Side-chain preferences of a minibinder against a metallo-beta-lactamase domain protein

A leucine at the end of a target helix is the most distinctive residue of this site, because side chains from distant parts of the binder converge on it. The target is a metallo-beta-lactamase domain-containing protein from Micrococcales, and the binder is a helical miniprotein of 70 residues. However plausible they look, the structures and binding effects described here are all computed predictions, and none has been measured.

Target sequence: MRTISGSCYQLQRSKGANGYLVRTPSHTALVDPGMASGYDALLGELRDAAPIVGQVTDILLTHYDADHAQTARRLQHELDATVWLGAADAAILRREIAPPTRVRRVLFRLAPVGLPETVTELDGERELFEGLTTFPIPGHTPGQMAFQLDDVLFTGDAVRVERNGTIKRFYSALNSDNPLAARTTADLQRRINAGGVGWVCPGHNPPARVNVS

Starting binder sequence: GLDLADYSEETQIKLADAVVKIHFQIGIWAEQGDYKEEARQFIEEQFVKKDVIPPAQQIIRDAFSDFINS

The two are predicted to dock like this:
Amino acid sequence: MRTISGSCYQLQRSKGANGYLVRTPSHTALVDPGMASGYDALLGELRDAAPIVGQVTDILLTHYDADHAQTARRLQHELDATVWLGAADAAILRREIAPPTRVRRVLFRLAPVGLPETVTELDGERELFEGLTTFPIPGHTPGQMAFQLDDVLFTGDAVRVERNGTIKRFYSALNSDNPLAARTTADLQRRINAGGVGWVCPGHNPPARVNVS
Amino acid sequence: GLDLADYSEETQIKLADAVVKIHFQIGIWAEQGDYKEEARQFIEEQFVKKDVIPPAQQIIRDAFSDFINS
Repeated sequence: MRTISGSCYQLQRSKGANGYLVRTPSHTALVDPGMASGYDALLGELRDAAPIVGQVTDILLTHYDADHAQTARRLQHELDATVWLGAADAAILRREIAPPTRVRRVLFRLAPVGLPETVTELDGERELFEGLTTFPIPGHTPGQMAFQLDDVLFTGDAVRVERNGTIKRFYSALNSDNPLAARTTADLQRRINAGGVGWVCPGHNPPARVNVS
Repeated sequence: GLDLADYSEETQIKLADAVVKIHFQIGIWAEQGDYKEEARQFIEEQFVKKDVIPPAQQIIRDAFSDFINS
């Protein structure tokens, strides 16, 4: 794993989107465990990281897409971890609602994501534990959630970030709801401008510093 | 029809990897302009390279045809 800032780290051996480890006093959270094809390498990295971050107690899913969440069910069984997911995305995994677009319905059929045996559902802004907070960032998926510890913000696929910290909208063809995703991007930019964020850690770009003077 | 349960776990994992790569790359190309022929070629390359389920290739081509041609 690579240190981002404080007790936040980027995984190096998971497959798919960027994954992260977050240490709080009594919890170790894994943000987005990635693809099933990366499972064994991920377990190896978690074992090597344990002297620094402890055992993973929580799996935080920014959204249900396979490149973020596919191995979450298997990992929950292995670690006996609590899985957290936005309520609307959990409903998609339960097959109660369909993915919003035809392309995403096909993607879900061909790259399925198993519902973890237990899921703690999120539907608003709250503290999870010990300074780690969450808030909704819908649009890329209906139930996408951000996570934040101190000034380190994990955004999933709500935004792209350039190396200089510039925030950009995510690719419109990959979003479930582009008008909503655009509002979410604007809200995230306002939150960053308010000065409480020093790092943006997205799904598909290197983590980047923001608010550098 | 296509039933993924008829295939090994390894084959299903390879299919998922291919489909995720295809979705992401075509999404990038759609932001940049019309990449219909590149998208068709990329789909074929991912399926040949991964030796994955042949009926799934046509399902993916059909899913992206309206998007690429729009």

In the starting model this leucine, the target's Leu110, is surrounded by the binder's Leu4 from the N-terminal loop, Leu15 and Val19 from helix 1, and Ala56, Ile59 and Ile60 from helix 3. Helix 1 runs across the site, from the target's Met35, Ala36 and Ser37 to its Tyr171, Ser172 and Leu174, while helix 3 follows the target helix bearing Val103 and Val106. Every change is made in the binder, and each mutant is built from and compared with the baseline, meaning the best design so far.

The first mutant changes glutamine 57 to arginine, isoleucine 59 to methionine and arginine 61 to tyrosine, all in helix 3. It scores above the starting design and becomes the baseline. Where Ile59 touches only the target's Leu110, the longer, flexible methionine also reaches Val106 and Arg109, and the backbone of the binder's Leu2 gains a hydrogen bond to that arginine. Positions 57 and 61 have no lasting contact before or after. Wider nonpolar coverage by Met59 is a plausible explanation, although the mutant does not separate the three changes.

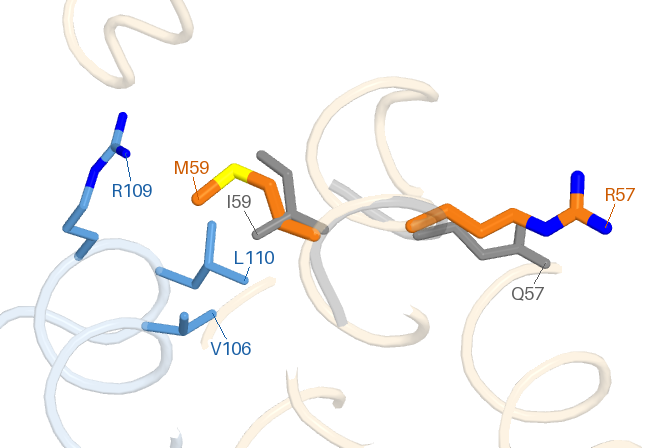
Isoleucine 59 to methionine and glutamine 57 to arginine, with old side chains in gray, new ones in orange, and the target's Val106, Arg109 and Leu110 in blue. The close-ups each come from a single predicted structure, whose polar contacts are dashed; some don't hold up in repeat predictions, and the text doesn't count them.

Changing glycine 27 to alanine in helix 1 leaves predicted affinity about the same, and the baseline stands. The glycine only grazes the target's Tyr171, Ala173 and Leu174, whereas the added methyl group rests against Leu174. The binder's His23 gains contact with the target's Val103, but its Phe24 loses Leu174 and its Met59 loses Val106, so gains and losses may cancel.

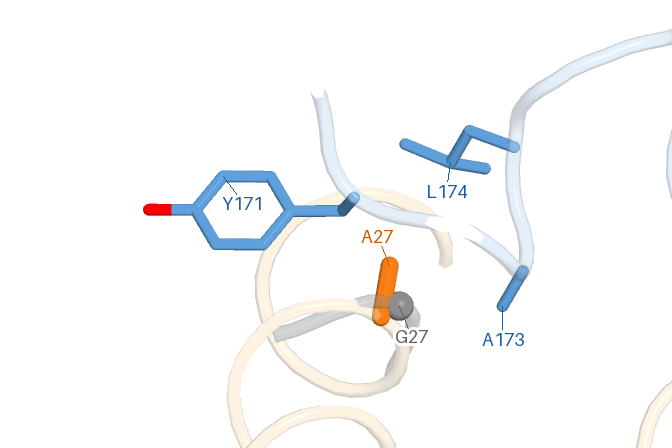
Glycine 27 to alanine, beside the target's Tyr171, Ala173 and Leu174.

With isoleucine 60 changed to phenylalanine in helix 3, the mutant scores below the baseline. The isoleucine belongs to the cluster around the target's Leu110, but the ring lies against Leu107 instead. The binder's Ala63 picks up the target's Val103, apparently without making up the difference. Both side chains are hydrophobic, which suggests that size and shape matter at this position.

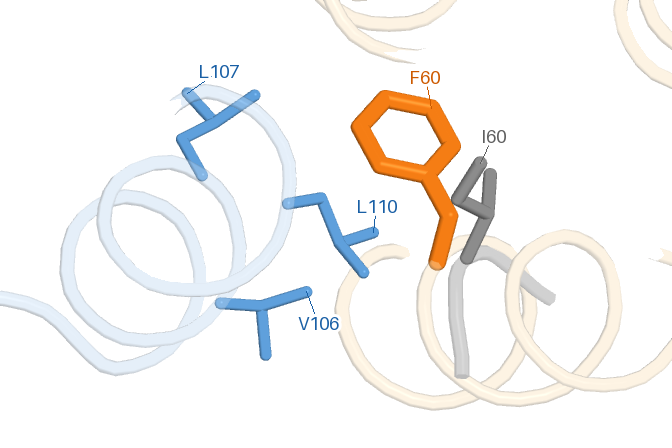
Isoleucine 60 to phenylalanine, with the target's Val106, Leu107 and Leu110.

Isoleucine 13 to glutamine, early in helix 1, scores level with the baseline and is not kept. The isoleucine lies on the target's Ala36 and Ser37, while the glutamine retains Ser37 and hydrogen bonds to Gln70. Salt bridges appear from the binder's Asp17 and Glu31 to the target's Lys15 and Arg169 respectively, but the binder's Leu4 leaves the target's Leu110 and Pro112. Polar contacts seem to be traded for nonpolar ones at no net gain.

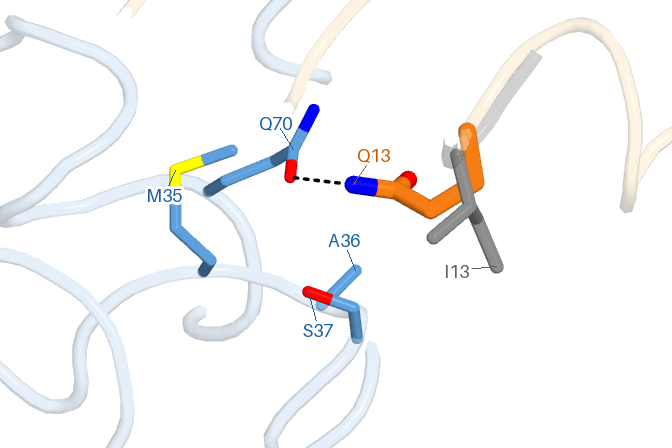
Isoleucine 13 to glutamine, near the target's Met35, Ala36, Ser37 and Gln70.

The next mutant combines leucine 2 to glutamine in the loop with leucine 15 to valine and valine 20 to methionine in helix 1. Its predicted affinity is far lower. Position 2 loses its backbone hydrogen bond to the target's Arg109, though Val15 still reaches Leu110. Met20 keeps the valine's contacts with the target's Met35 and Asp67 and adds Ala66 and Ala111. Elsewhere, the binder's Leu4 and Met59 lose the target's Pro112 and Val106. The larger residue at 20 may crowd the interface while the loop loosens, but no single change can be blamed.

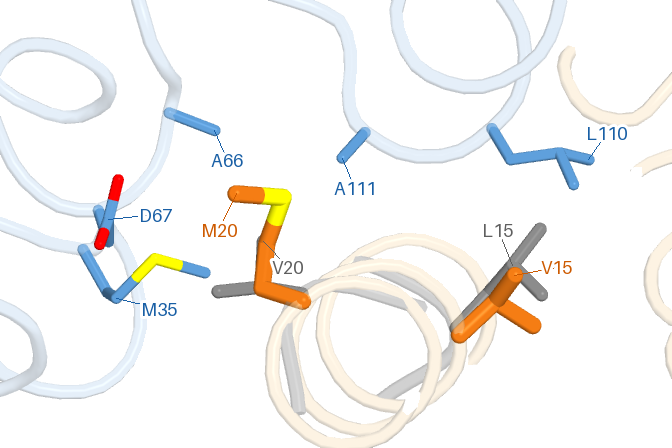
Valine 20 to methionine and leucine 15 to valine, with the target's Met35, Ala66, Asp67, Leu110 and Ala111.

Changing alanine 56 to glutamate in helix 3 gives a mutant that scores far below the baseline. The alanine sits against the target's Leu110, whereas the glutamate finds no stable partner. The binder's Leu15 also loses Leu110 and its Met59 loses the target's Arg109, despite new contacts from the binder's Leu2 and Phe67. A carboxylate is costly to remove from water, and a long, charged side chain probably disrupts a nonpolar cluster that easily accommodates a methyl group.

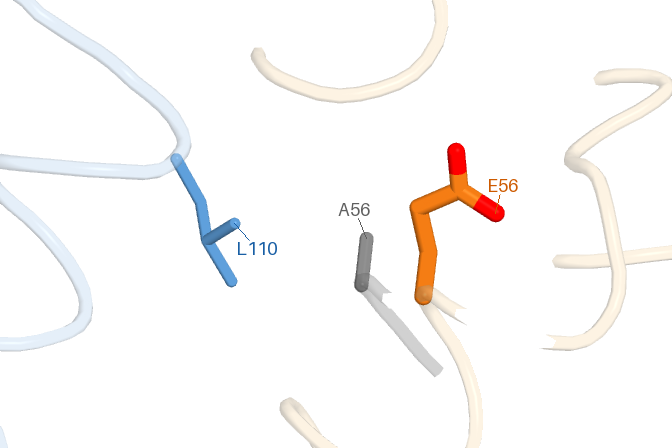
Alanine 56 to glutamate, beside the target's Leu110.

Aspartate 62 to asparagine, also in helix 3, makes no appreciable difference to predicted affinity, so the aspartate stays. Both residues hydrogen bond to the target's Arg102 through the binder's backbone. Such a bond does not require a charged side chain, which may explain the tolerance.

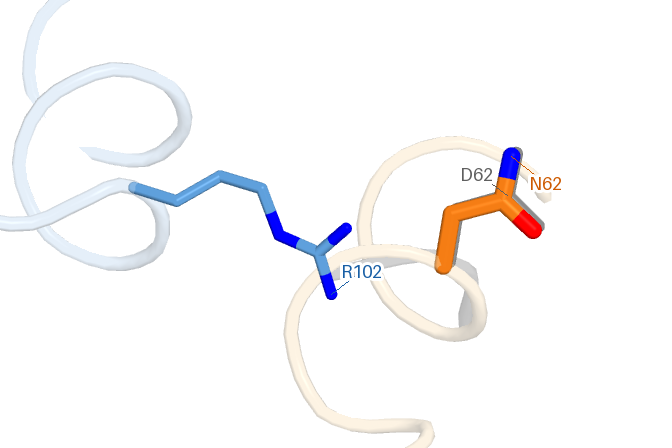
Aspartate 62 to asparagine, with the target's Arg102.

A mutant carrying phenylalanine 24 to serine and isoleucine 28 to alanine in helix 1, with tyrosine 61 to lysine in helix 3, scores below the baseline. In the baseline model the Phe24 ring meets the target's Tyr171, Leu174 and His204, but serine only brushes Leu174. Ala28 still touches the target's Tyr171, as the isoleucine does, and position 61 remains out of contact. Lost hydrophobic bulk on helix 1 is the likeliest cause, and contacts gained elsewhere, including a salt bridge from the binder's Asp17 to the target's Lys15, do not appear to compensate.

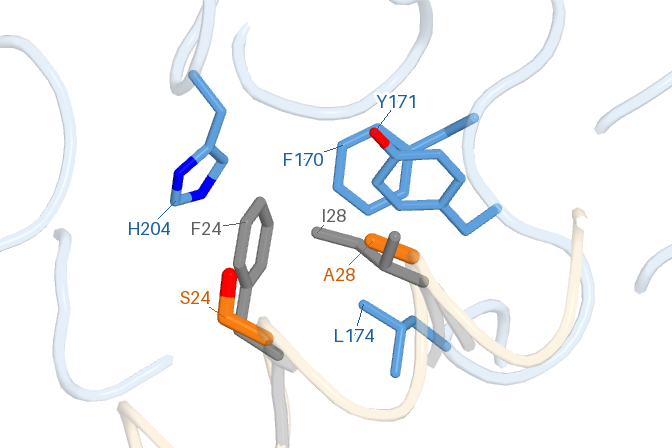
Phenylalanine 24 to serine and isoleucine 28 to alanine, facing the target's Phe170, Tyr171, Leu174 and His204.

When the change is alanine 16 to proline, within helix 1, predicted affinity is lower. Either residue contacts the target's Ala111, but other contacts along the helix shift. The binder's Leu15 loses the target's Leu110, and its His23 and Phe24 both lose Leu174, with His23 now bonding to the backbone of the target's Val103. Proline lacks the amide hydrogen that a helix uses for internal bonding, so a distortion of helix 1 is a reasonable inference.

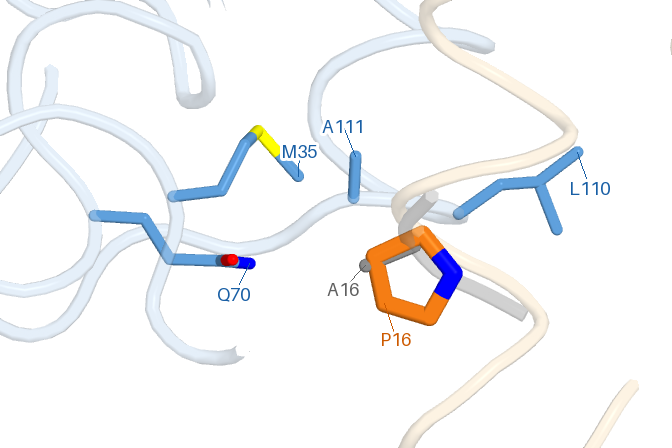
Alanine 16 to proline, among the target's Met35, Gln70, Leu110 and Ala111.

Glycine 27 to alanine is next combined with two reversions, arginine 57 to glutamine and methionine 59 to isoleucine, and the mutant scores below the baseline. Ala27 touches the target's Tyr171 and Leu174, and the binder's Phe24 again loses Leu174. Ile59 here keeps the target's Val106 but lacks the methionine's contacts with Arg109 and Leu110. Since Ala27 alone is neutral, the reversions probably account for the drop. The contacts point to position 59, though a contribution from 57 cannot be excluded.

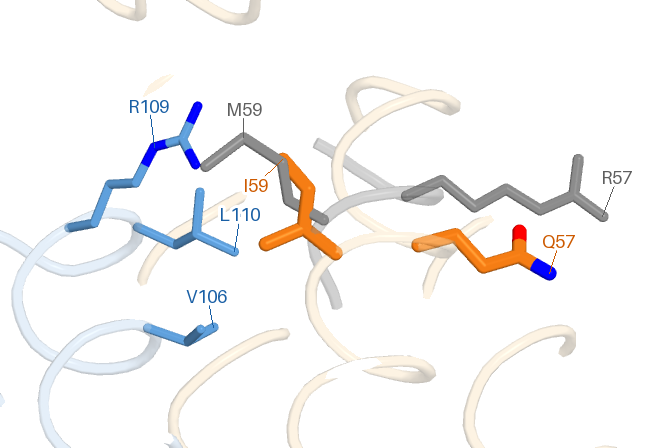
Methionine 59 to isoleucine and arginine 57 to glutamine, with the target's Val106, Arg109 and Leu110.

Changing lysine 50 to histidine in helix 2 gives a higher predicted affinity, and this mutant becomes the baseline. Neither residue is in steady contact with the target. A salt bridge forms between the binder's Glu31 and the target's Arg169, but the same bridge appears in the neutral Gln13 mutant, so the contacts do not readily explain the gain.

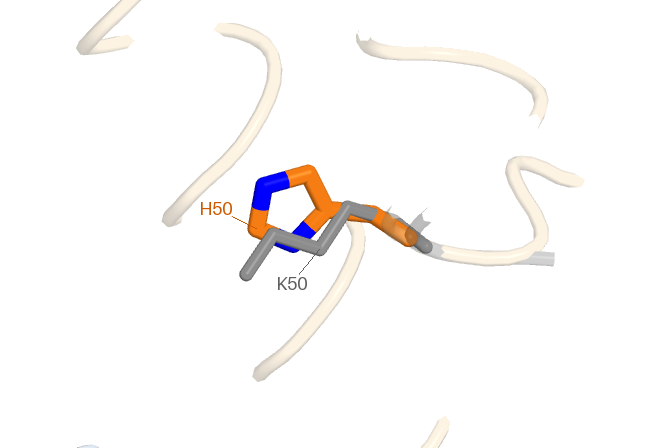
Lysine 50 to histidine, with no target residue near enough to be drawn.

A mutant with leucine 4 to phenylalanine in the loop, and isoleucine 60 to leucine and phenylalanine 64 to threonine in helix 3, scores far below the new baseline. Phe4 keeps the target's Leu110 but gives up Pro112, and Leu60 preserves the isoleucine's contact with Leu110. The small, polar Thr64 no longer reaches the target's Val103. Although the binder's Val19 gains the target's Ala111, nonpolar contact is lost at both ends of this target segment, which may explain the result without singling out one change.

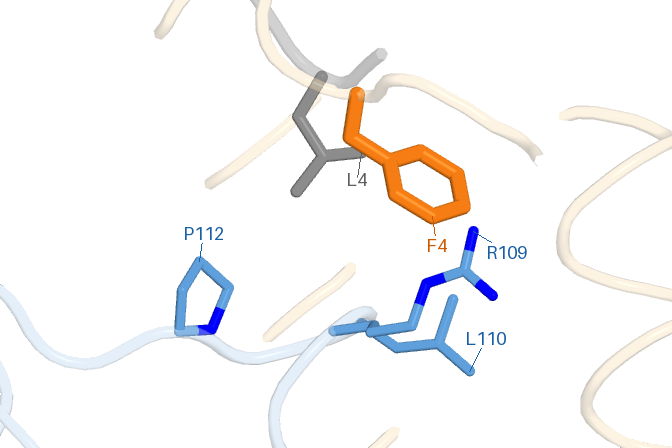
Leucine 4 to phenylalanine, beside the target's Arg109, Leu110 and Pro112.

For leucine 15 to methionine and alanine 16 to serine in helix 1, together with phenylalanine 64 to leucine in helix 3, predicted affinity is lower. Ser16 keeps the target's Ala111 and adds a hydrogen bond to Gln70. However, Met15 and Leu64 make only glancing contact with the target's Leu110 and Val103, which their predecessors sit against. The new hydrogen bond seems insufficient to offset the looser hydrophobic fit.

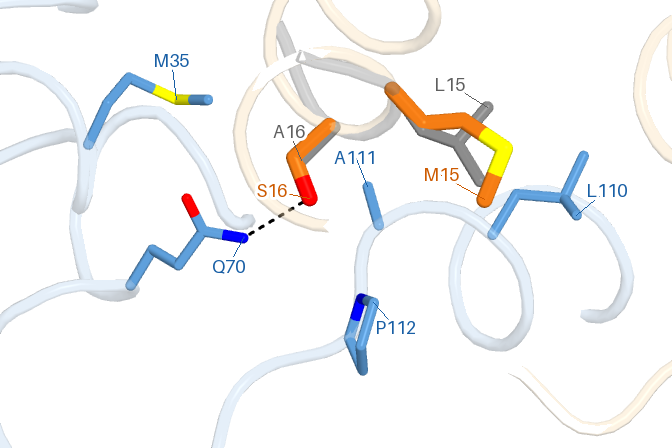
Alanine 16 to serine and leucine 15 to methionine, with the target's Met35, Gln70, Leu110, Ala111 and Pro112.

Glycine 27 to leucine in helix 1 scores below the baseline. The leucine rests on the target's Ala173 and Leu174, which glycine hardly reaches, and no other contact is lost, so the contacts alone do not account for the outcome. Given that alanine is tolerated, the space may admit a methyl group but take a larger side chain only with strain.

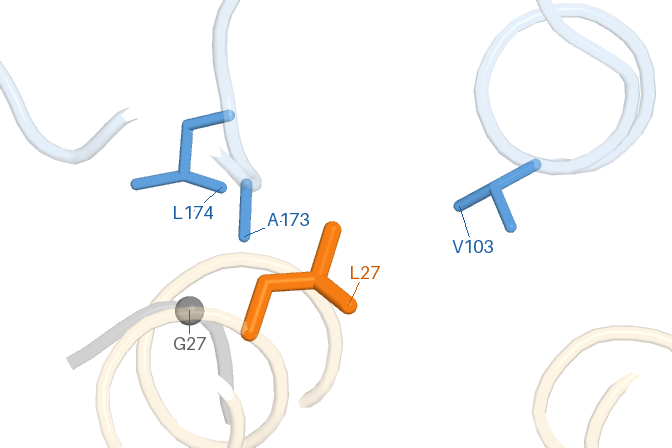
Glycine 27 to leucine, near the target's Val103, Ala173 and Leu174.

With aspartate 3 changed to asparagine in the N-terminal loop, predicted affinity is essentially unchanged and the baseline is retained. Neither side chain engages the target in a sustained way, so the charge here appears to matter little.

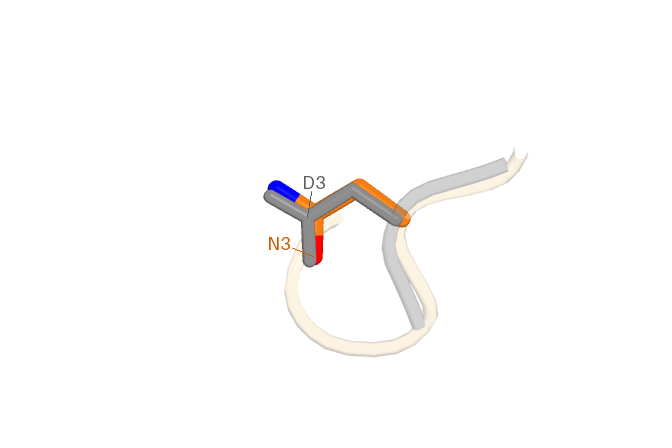
Aspartate 3 to asparagine, with no target residue close enough to show.

Phenylalanine 24 to methionine in helix 1 scores on a par with the baseline and is not carried forward. Methionine preserves the ring's contacts with the target's Leu174 and His204 and adds Phe170. Set beside the earlier mutant containing Ser24, this suggests that the position is served by a large nonpolar side chain, which need not be aromatic.

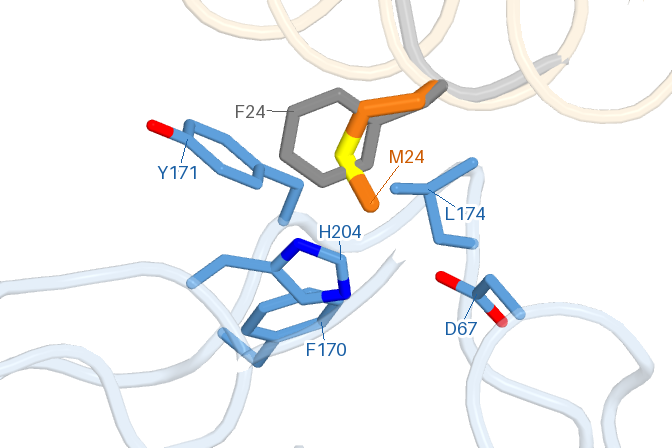
Phenylalanine 24 to methionine, among the target's Asp67, Phe170, Tyr171, Leu174 and His204.

Combining glycine 27 to alanine and glutamate 31 to aspartate in helix 1 with alanine 63 to isoleucine in helix 3 lowers predicted affinity. Ala27 again meets the target's Leu174. Glu31 pairs with the target's Arg169 and hydrogen bonds to the backbone of Ser172; the shorter aspartate loses both, staying on Tyr171 and pairing with Arg160 instead. Ile63 spreads from the target's Val106 onto Val103 and Leu107, while the binder's Phe64 loses Val103 and its Met59 loses Arg109. The shortened acid, crowding at 63, or both could be responsible.

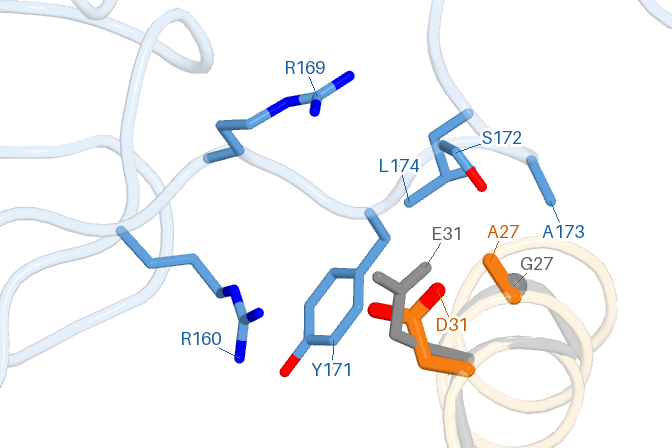
Glutamate 31 to aspartate and glycine 27 to alanine, with the target's Arg160, Arg169, Tyr171, Ser172, Ala173 and Leu174.

A mutant joining glycine 27 to alanine and isoleucine 28 to alanine in helix 1 with methionine 59 to glutamate in helix 3 scores far below the baseline. Ala27 contacts the target's Ala173 and Leu174, and Ala28 retains Tyr171. Glu59 stays against the target's Leu110 and replaces the methionine's nonpolar contact with Arg109 by a salt bridge. That bridge may not repay the cost of placing a charge beside the leucine, as the Glu56 mutant also suggests. However, Ala28 occurs in an earlier lower-scoring mutant too and may share the responsibility.

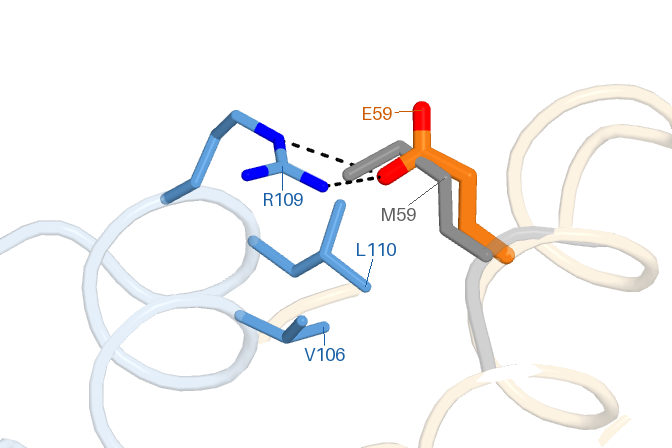
Methionine 59 to glutamate, facing the target's Val106, Arg109 and Leu110.

The best design overall is therefore the baseline carrying lysine 50 to histidine, glutamine 57 to arginine, isoleucine 59 to methionine and arginine 61 to tyrosine. It scores far above the starting design, and its interface is predicted with confidence.

Final binder sequence: GLDLADYSEETQIKLADAVVKIHFQIGIWAEQGDYKEEARQFIEEQFVKHDVIPPARQMIYDAFSDFINS

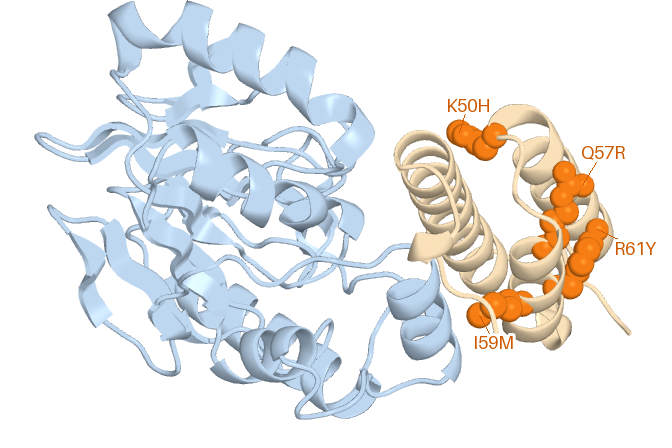
The whole final complex, with the target in pale blue, the binder in pale orange and the side chains that differ from the start as orange spheres.

Above all, the predictions favor an uncharged, closely fitted enclosure for the target's Leu110, formed by the binder's Leu4, Leu15, Val19, Met59 and Ile60, with a small residue at 56. Single changes support alanine over glutamate at 56 and isoleucine over phenylalanine at 60. Evidence from combined changes, which is less direct, favors leucine at 15, methionine at 59, and a small Ala63 beside a large Phe64 against the target's Val106 and Val103.

Along binder helix 1, the predictions favor alanine over proline at 16, glycine or alanine at 27, and phenylalanine or methionine at 24 against the target's Leu174 and His204. More tentatively, they favor a compact valine at 20, isoleucine at 28 against the target's Tyr171, and a glutamate at 31 long enough to reach the target's Arg169 and Ser172. Binder positions 3, 13 and 62 tolerate the amide side chains tried, and histidine is preferred to lysine at 50 for reasons that remain unclear. The features to avoid are acidic side chains beside the target's Leu110, proline within helix 1, bulk at 27, and new polar contacts obtained at the expense of hydrophobic fit.